The target is a TorD/DmsD family molecular chaperone from Hippea.

Target sequence: MDRPNTSPSFLAGRRAFSLDVKGLSVALGLCADLLFYPDEDIRQDLKNLFGLVNISTEEVEGLLEGLSLEDLQAHYIALFDVNRESIQCVPYESWWQKGRLMGDVAIELKDFYRSCGFDFNEDEFKMPADHVSLQIAFICRLLDEGMVDEACFMINKHTDWIGRLYSCVEQRSKIYGKLLRITLDLINDIKEGELCRRES

Starting nanobody, numbered sequentially rather than by an antibody scheme: QVQLQESGGGLVQPGGSLRLSCAASGTTFNILNMGWYRQAPGKERELVASIIYEDIAFYAESVEGRFTISRDNVKNTLYLQMNSLKPEDTAMYYCRDKFRLSWGQGTQVTVSS

The predicted pose of the binder on its target:
Amino acid sequence: MDRPNTSPSFLAGRRAFSLDVKGLSVALGLCADLLFYPDEDIRQDLKNLFGLVNISTEEVEGLLEGLSLEDLQAHYIALFDVNRESIQCVPYESWWQKGRLMGDVAIELKDFYRSCGFDFNEDEFKMPADHVSLQIAFICRLLDEGMVDEACFMINKHTDWIGRLYSCVEQRSKIYGKLLRITLDLINDIKEGELCRRES
Amino acid sequence: QVQLQESGGGLVQPGGSLRLSCAASGTTFNILNMGWYRQAPGKERELVASIIYEDIAFYAESVEGRFTISRDNVKNTLYLQMNSLKPEDTAMYYCRDKFRLSWGQGTQVTVSS
């Protein structure tokens, strides 16, 4: 098994990456993009992410292994599309909380985004507010605006389910498993860092 | 809804320069993760440059050192400064918020003698 050059991610009180809050926010933004449906070639975005988090960019070629964009799109749909009879890994928080799509979690998140001053337009996003990509993008956005308390709230309340999504995906996809691993490690670095550290 | 309007394209000789603009209005998750893309005739769209946070830029290898992405927060405008233009830079150029699934009209850049 080819292990990435990064250490195992779960060190108590230790961070997986040596990034400041700006670097963590940028890396999360790239993860959000890469966890969204791949409507364009993602090779450069993968290289940008891996370079930022100090993973060899040569791994990008291995993960893509000559897949065309059409191949990657078909893989994404097979893995994440809730409308398929053989749905594999559901990328919506409401499913993992309540066993149903478009539930109260999606409404709660839409209202929260708006209360933070961000106009969430459902016509522009062809998916509910509790999609993993949108949640991560929103956390990135909150960090960029200096809304630290709100970012920490999102991380503490709305990201635990992503570990369960990861467990589903890692069995089925090298590329999306790797992306979710990086995403979880970034979230943990923020959670264990000075920004969101609980005081006692 | 975010509205994005590209401008600044045109016809230019090899070695010349152009500055593209993208005016943004109305914002969801605003313009924090923006990019310039291009599509040459008969080719797929490709990412040319992106800017994340306020000033962290990423570039395609084919344009690195020649193109500069930037933004003006007062004007809410994204820019692409293109120097040392080559015929292979000829394409329709688009700006995009990466969470949108639709594309604007773009602005044409043509590099020929």

Every structure and effect described here comes from computational prediction rather than measurement.

## Step 1: F29G and R100N

Predicted binding by the F29G/R100N variant trails that of the starting design, which remains the working design. The mutations remove an aromatic ring from CDR1 and a positive charge from CDR3. Neither nanobody is placed reliably on the target, so contacts cannot explain the difference.

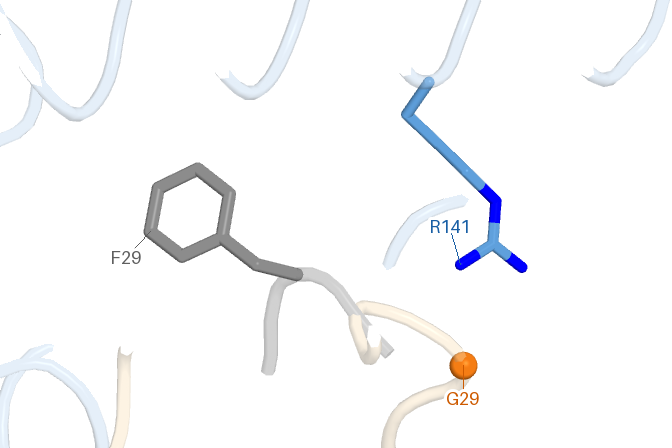
F29G near target Arg141, with the old binder overlaid on the new pose; old side chains are gray, new ones orange and target residues blue. In every panel, a dashed line is a polar contact in that particular model; the text follows the consensus of the predictions, so the two can differ.

## Step 2: I31L and Y53V

I31L with Y53V is expected to strengthen binding greatly, and this variant becomes the working design. A well-defined pose emerges. In CDR1, Leu31 lies against target Phe125, Phe138 and Arg141, while Val53 in CDR2 meets target Lys22, Val26 and Asp144. Leucine plausibly suits the aromatic patch, and valine may fit where tyrosine is too bulky, though their contributions cannot be separated.

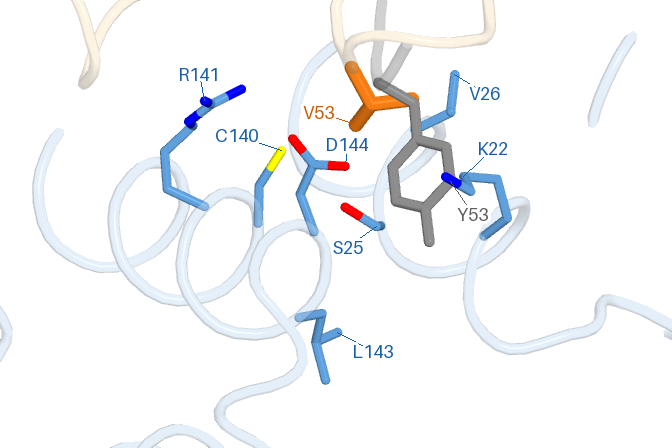
Y53V with target Lys22, Val26 and Asp144.

## Step 3: D55W and F99M

For predicted binding, D55W with F99M is essentially inconsequential, and neither is kept. Binder position 55 trades a salt bridge with target Lys22 for contact with Val26. In CDR3, Met99 retains target Phe36 and Ser133 but loses Ala32, Phe125 and Ala137. The pose shifts, and new packing by binder Phe29 on target Tyr113, Phe120 and Leu134 may compensate.

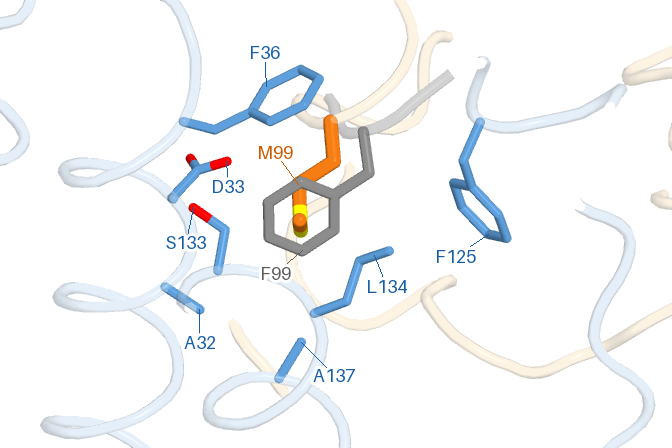
F99M among target Phe36, Phe125 and Ser133.

## Step 4: N33D and K98R

The computed verdict on N33D with K98R is a large loss. In the working design, binder Asn33 hydrogen-bonds to target Asp33 and the Gly29 backbone, and binder Lys98 also rests against Asp33. The variant has no reliable pose. Since K98R preserves charge, repulsion between the new aspartate and target Asp33 is a plausible, unisolated cause.

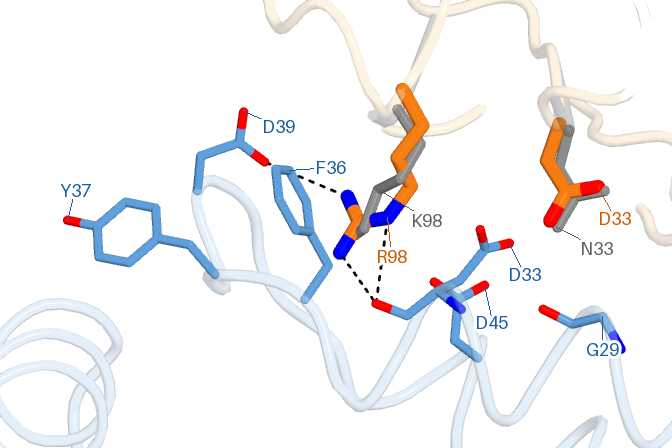
N33D and K98R around target Gly29 and Asp33.

## Step 5: T27L and L101V

Modelled affinity following T27L and L101V turns out lower. Binder Leu27 still touches target Asp119 but loses the hydrogen bonds that threonine makes to Glu124, one of which needs a polar side chain. The shorter binder Val101 leaves target Phe36 and Asp39 for Glu124 and Lys126. Either change could be responsible.

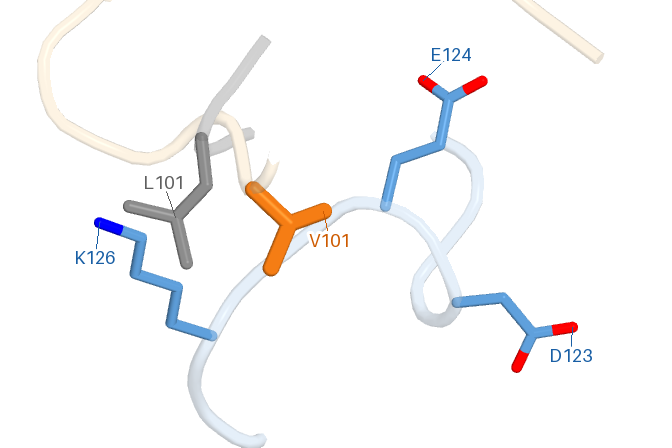
L101V near target Glu124 and Lys126, with the old binder overlaid on the new pose.

## Step 6: F58N and F99A

Predicted binding by the F58N/F99A variant falls far below that of the working design. Binder Phe58 normally covers target Val26, Leu30 and Asn48, and binder Phe99 sits among target Ala32, Phe36, Phe125, Ser133 and Ala137. Without both rings the pose becomes uncertain, suggesting that at least one is a hydrophobic anchor.

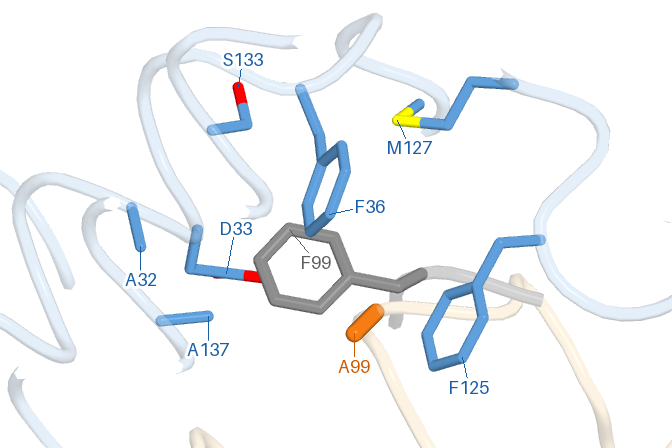
F99A with target Phe36, Phe125 and Ala137.

## Step 7: F29M and N33R

F29M with N33R is expected to strengthen binding, and both enter the working design. In a shifted pose, binder Met29 reaches target Gly117, Phe118, Arg141 and Glu145, whereas phenylalanine had no stable partner. Binder Arg33 replaces asparagine's hydrogen bonds with a salt bridge to target Asp33 and lies along Gly29 and Ala137. This charge pairing agrees with step 4, although methionine may share the credit.

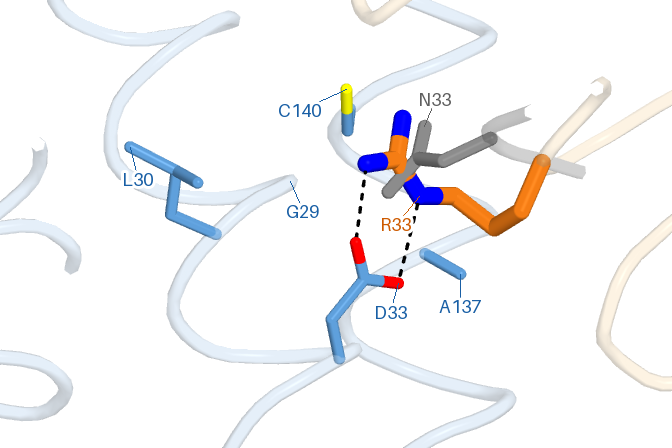
N33R beside target Gly29, Asp33 and Ala137.

## Step 8: L32F and I52L

For predicted binding, L32F with I52L is harmful. Binder position 32 moves from target Phe118, Phe138 and Arg141 to Phe125, Leu134 and Ala137. Binder Leu52 adds target Gly29 and Leu30 to its Val26 contact, but binder Phe58 loses Val26 and Leu30. The new side chains may displace useful packing by their neighbours.

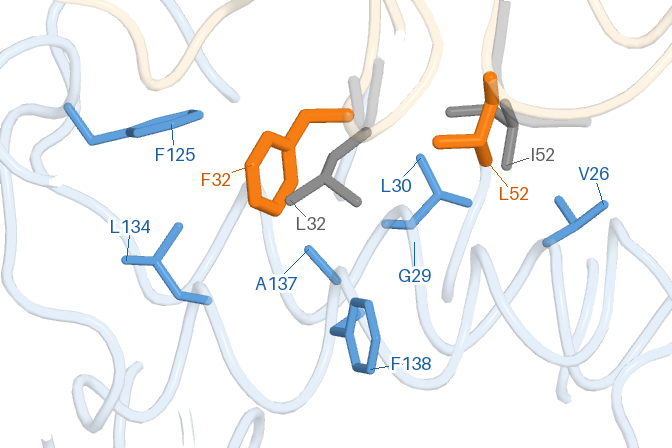
L32F and I52L with target Val26, Leu30, Phe125 and Leu134.

## Step 9: N30Y and F99L

The computed verdict on N30Y with F99L is a heavy loss. Binder Tyr30 engages target Arg141, giving up asparagine's packing on Phe118 and hydrogen bond to the Asp119 backbone. Binder Leu99 keeps target Phe125 and a backbone hydrogen bond with Lys126 but loses Ala32, Phe36, Met127, Ser133 and Ala137. Leucine may fill this site poorly, though methionine's tolerance in step 3 suggests a ring is not indispensable.

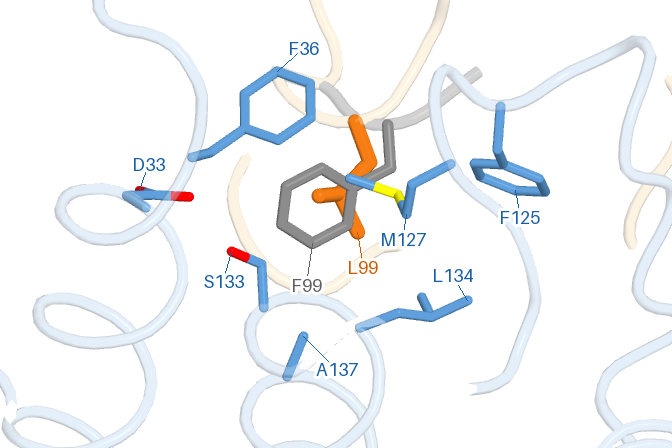
F99L among target Phe36, Phe125 and Met127.

## Step 10: I52V and D55S

Modelled affinity following I52V and D55S turns out much lower. Binder Val52 keeps target Val26 and adds Gly29, while the neutral binder Ser55 only grazes target Lys22. Losing that salt bridge may matter, but its loss is tolerated in step 3, so the contacts only partly explain the drop.

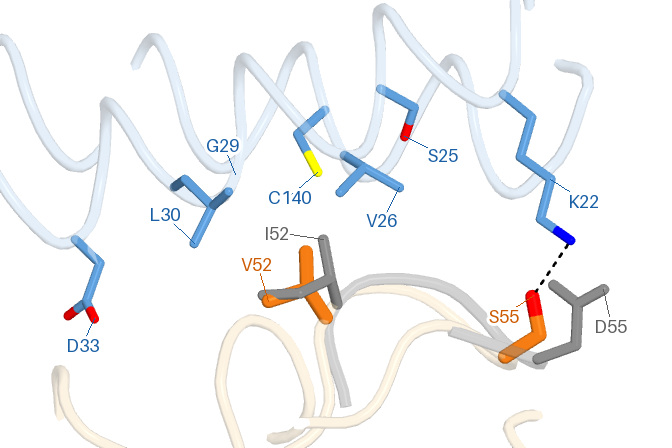
I52V and D55S near target Lys22, Val26 and Gly29.

## Step 11: M29A and I52G

Predicted binding by the M29A/I52G variant lags far behind that of the working design. Binder position 29 loses its contacts around target Phe118 and Arg141, position 52 loses target Val26, and the pose shifts. Both replacements are probably too small to sustain this packing.

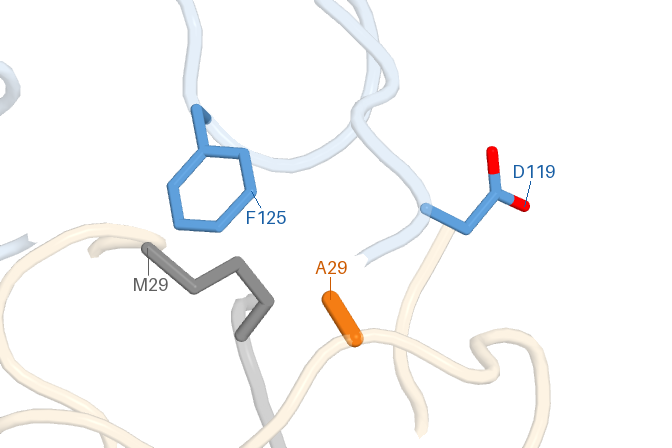
M29A with target Asp119 and Phe125, the old binder overlaid on the new pose.

## Step 12: V53Y, R96D and L101Y

V53Y, R96D and L101Y together are expected to weaken binding greatly. Binder Tyr53 keeps target Asp144 but loses Val26, consistent with the preference for valine inferred in step 2. Binder Asp96 removes a positive charge near target Lys126 yet finds no partner. Binder Tyr101 retains its backbone hydrogen bond to target Glu124 but no longer packs against that residue.

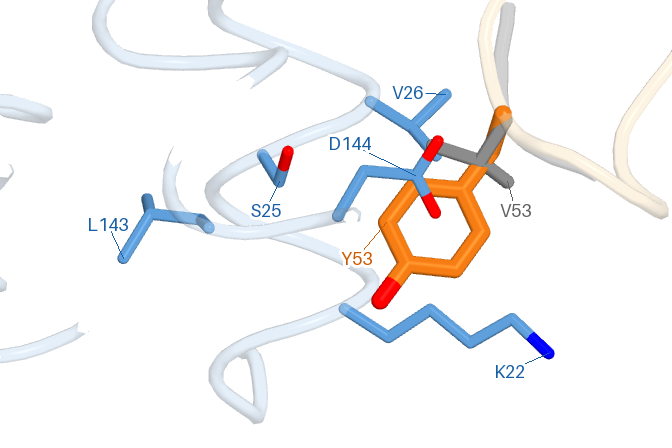
V53Y beside target Val26 and Asp144.

## Step 13: T28Y and M29W

For predicted binding, T28Y with M29W is detrimental. Binder Tyr28 reaches target Asp119, where threonine only brushed Arg141. Binder Trp29 forms a backbone hydrogen bond with target Gly117 but loses Phe118, Arg141 and Glu145. In this pose, the rigid indole may follow the surface less well than flexible methionine.

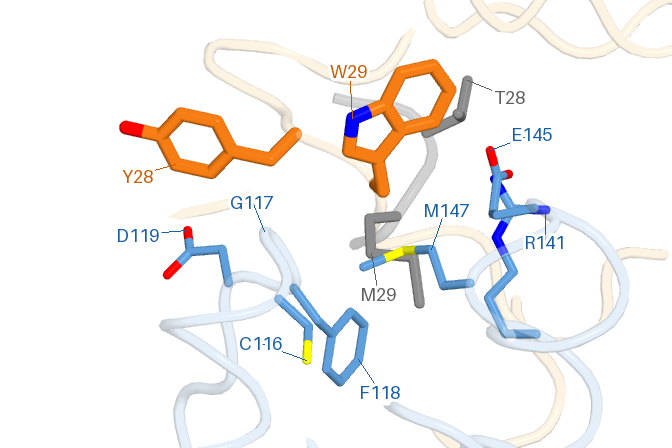
T28Y and M29W near target Gly117, Asp119 and Arg141.

## Step 14: N30L and L101M

The computed verdict on N30L with L101M is a loss. Binder Leu30 keeps neither of asparagine's contacts with target Phe118 and Asp119. Binder Met101 moves to target Phe36, abandoning Glu124, Phe125 and Lys126, including the backbone hydrogen bond to Glu124. A weaker hold on these two stretches of the target may explain the result.

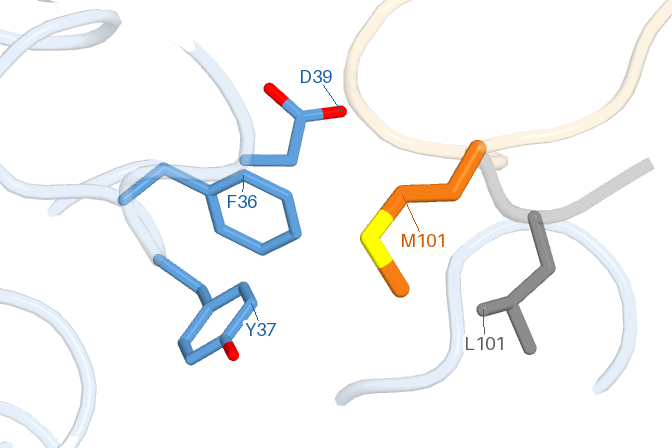
L101M near target Phe36, with the old binder overlaid on the new pose.

## Step 15: N30G, E54F and I56Y

Modelled affinity following N30G, E54F and I56Y turns out higher, and all three join the working design. Binder Glu54 had barely reached target Asp144, a like charge. In the shifted pose, Phe54 rests on target Lys22, Ser25, Leu143 and Asp144, and its backbone hydrogen-bonds to Asp144. Binder Gly30 trades target Phe118 and Asp119 for a backbone hydrogen bond to Arg141, while binder Tyr56 keeps target Val26 but releases Lys22. Replacing an acid with a well-packed ring is an attractive explanation, though not an isolated one.

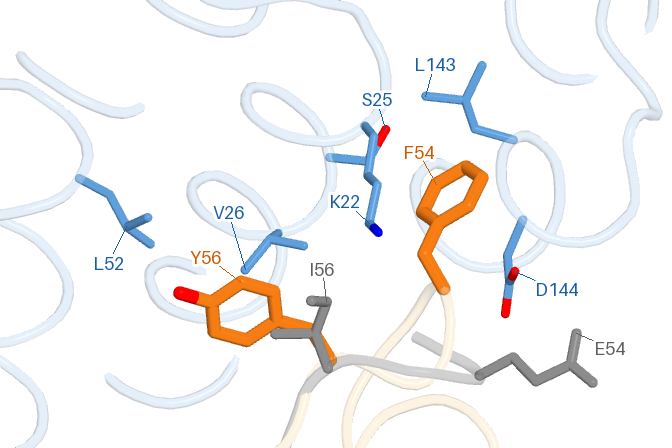
E54F and I56Y against target Lys22, Val26, Leu143 and Asp144.

## Step 16: M29F and A57G

Predicted binding by the M29F/A57G variant resembles that of the working design, which is retained. Binder position 29 now only skims target Arg141 with either side chain, and position 57 has no lasting contact before or after. Both appear peripheral in this pose.

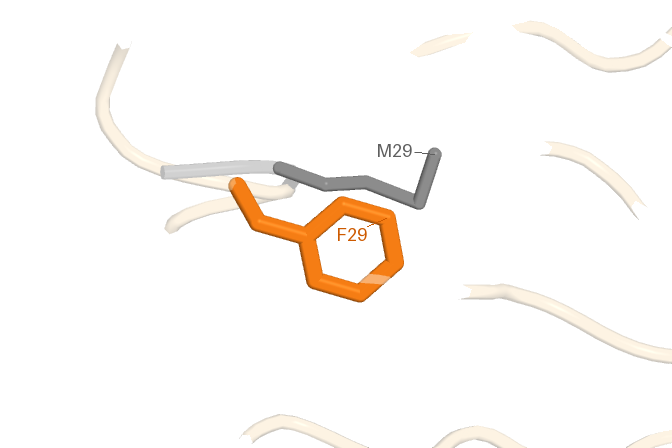
M29F, with no target residue close enough to draw.

## Step 17: L31I, V53N and F54G

L31I, V53N and F54G together are expected to weaken binding. Binder Ile31 keeps target Phe125, Ala137 and Phe138 but loses both packing and a backbone hydrogen bond with Arg141. Binder Asn53 hydrogen-bonds to target Ser25 while losing Val26 and Cys140, and binder Gly54 surrenders nearly all of the ring's contacts. New polar interactions, including a restored salt bridge from binder Asp55 to target Lys22, apparently cannot replace the lost packing.

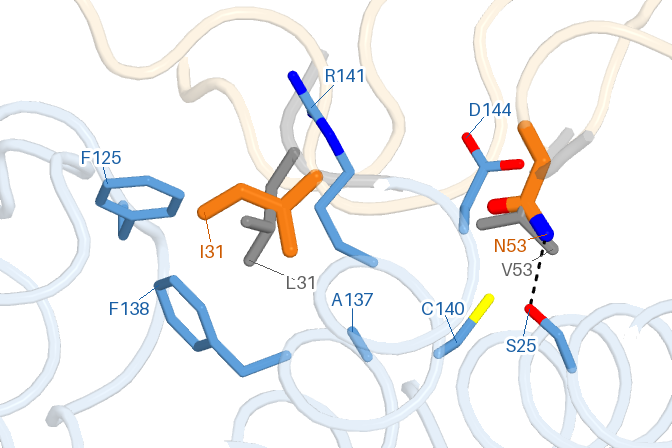
L31I and V53N with target Ser25, Phe138, Arg141 and Asp144.

## What the predictions favor

The best design is that of step 15, carrying F29M, N30G, I31L, N33R, Y53V, E54F and I56Y. It has a confidently modelled interface and is predicted to bind far better than the start.

Final sequence: QVQLQESGGGLVQPGGSLRLSCAASGTTMGLLRMGWYRQAPGKERELVASIIVFDYAFYAESVEGRFTISRDNVKNTLYLQMNSLKPEDTAMYYCRDKFRLSWGQGTQVTVSS

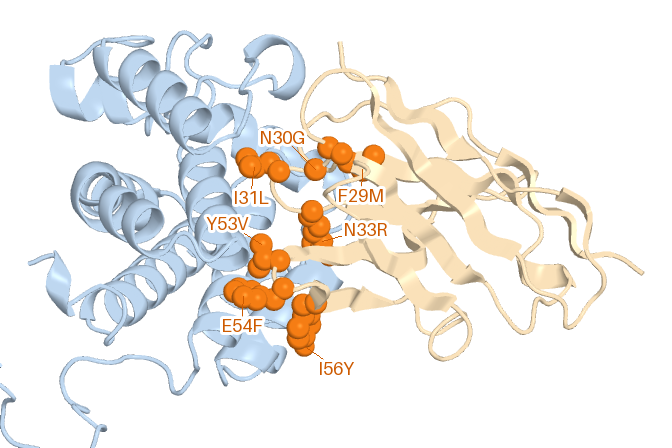
The final complex, with the target pale blue, the binder pale orange and side chains that differ from the start as orange spheres.

Because mutations arrive in groups, individual preferences remain inferences. The predictions favor hydrophobic side chains on two target surfaces. Around target Phe125, Ala137 and Phe138, they favor binder Leu31 and Phe99, with Leu32 alongside and Leu101 on nearby target Phe36. Across target Val26, Leu30 and Leu143, they favor binder Ile52, a compact Val53, and aromatic rings at 54, 56 and 58.

The target's acidic residues suit positive partners: binder Arg33 pairs with target Asp33 and Asp45, Arg96 with Asp39 and Glu40, Lys98 with Glu40, and Arg100 with Glu124. The backbones of binder Gly30 and Leu31 hydrogen-bond to target Arg141, while positions 29 and 57 appear more permissive in the final pose.

The predictions argue against acids at binder positions 33 and 96, tyrosine or asparagine at 53, bulky residues at 30, and small replacements for the hydrophobic side chains at 52, 54, 58 and 99.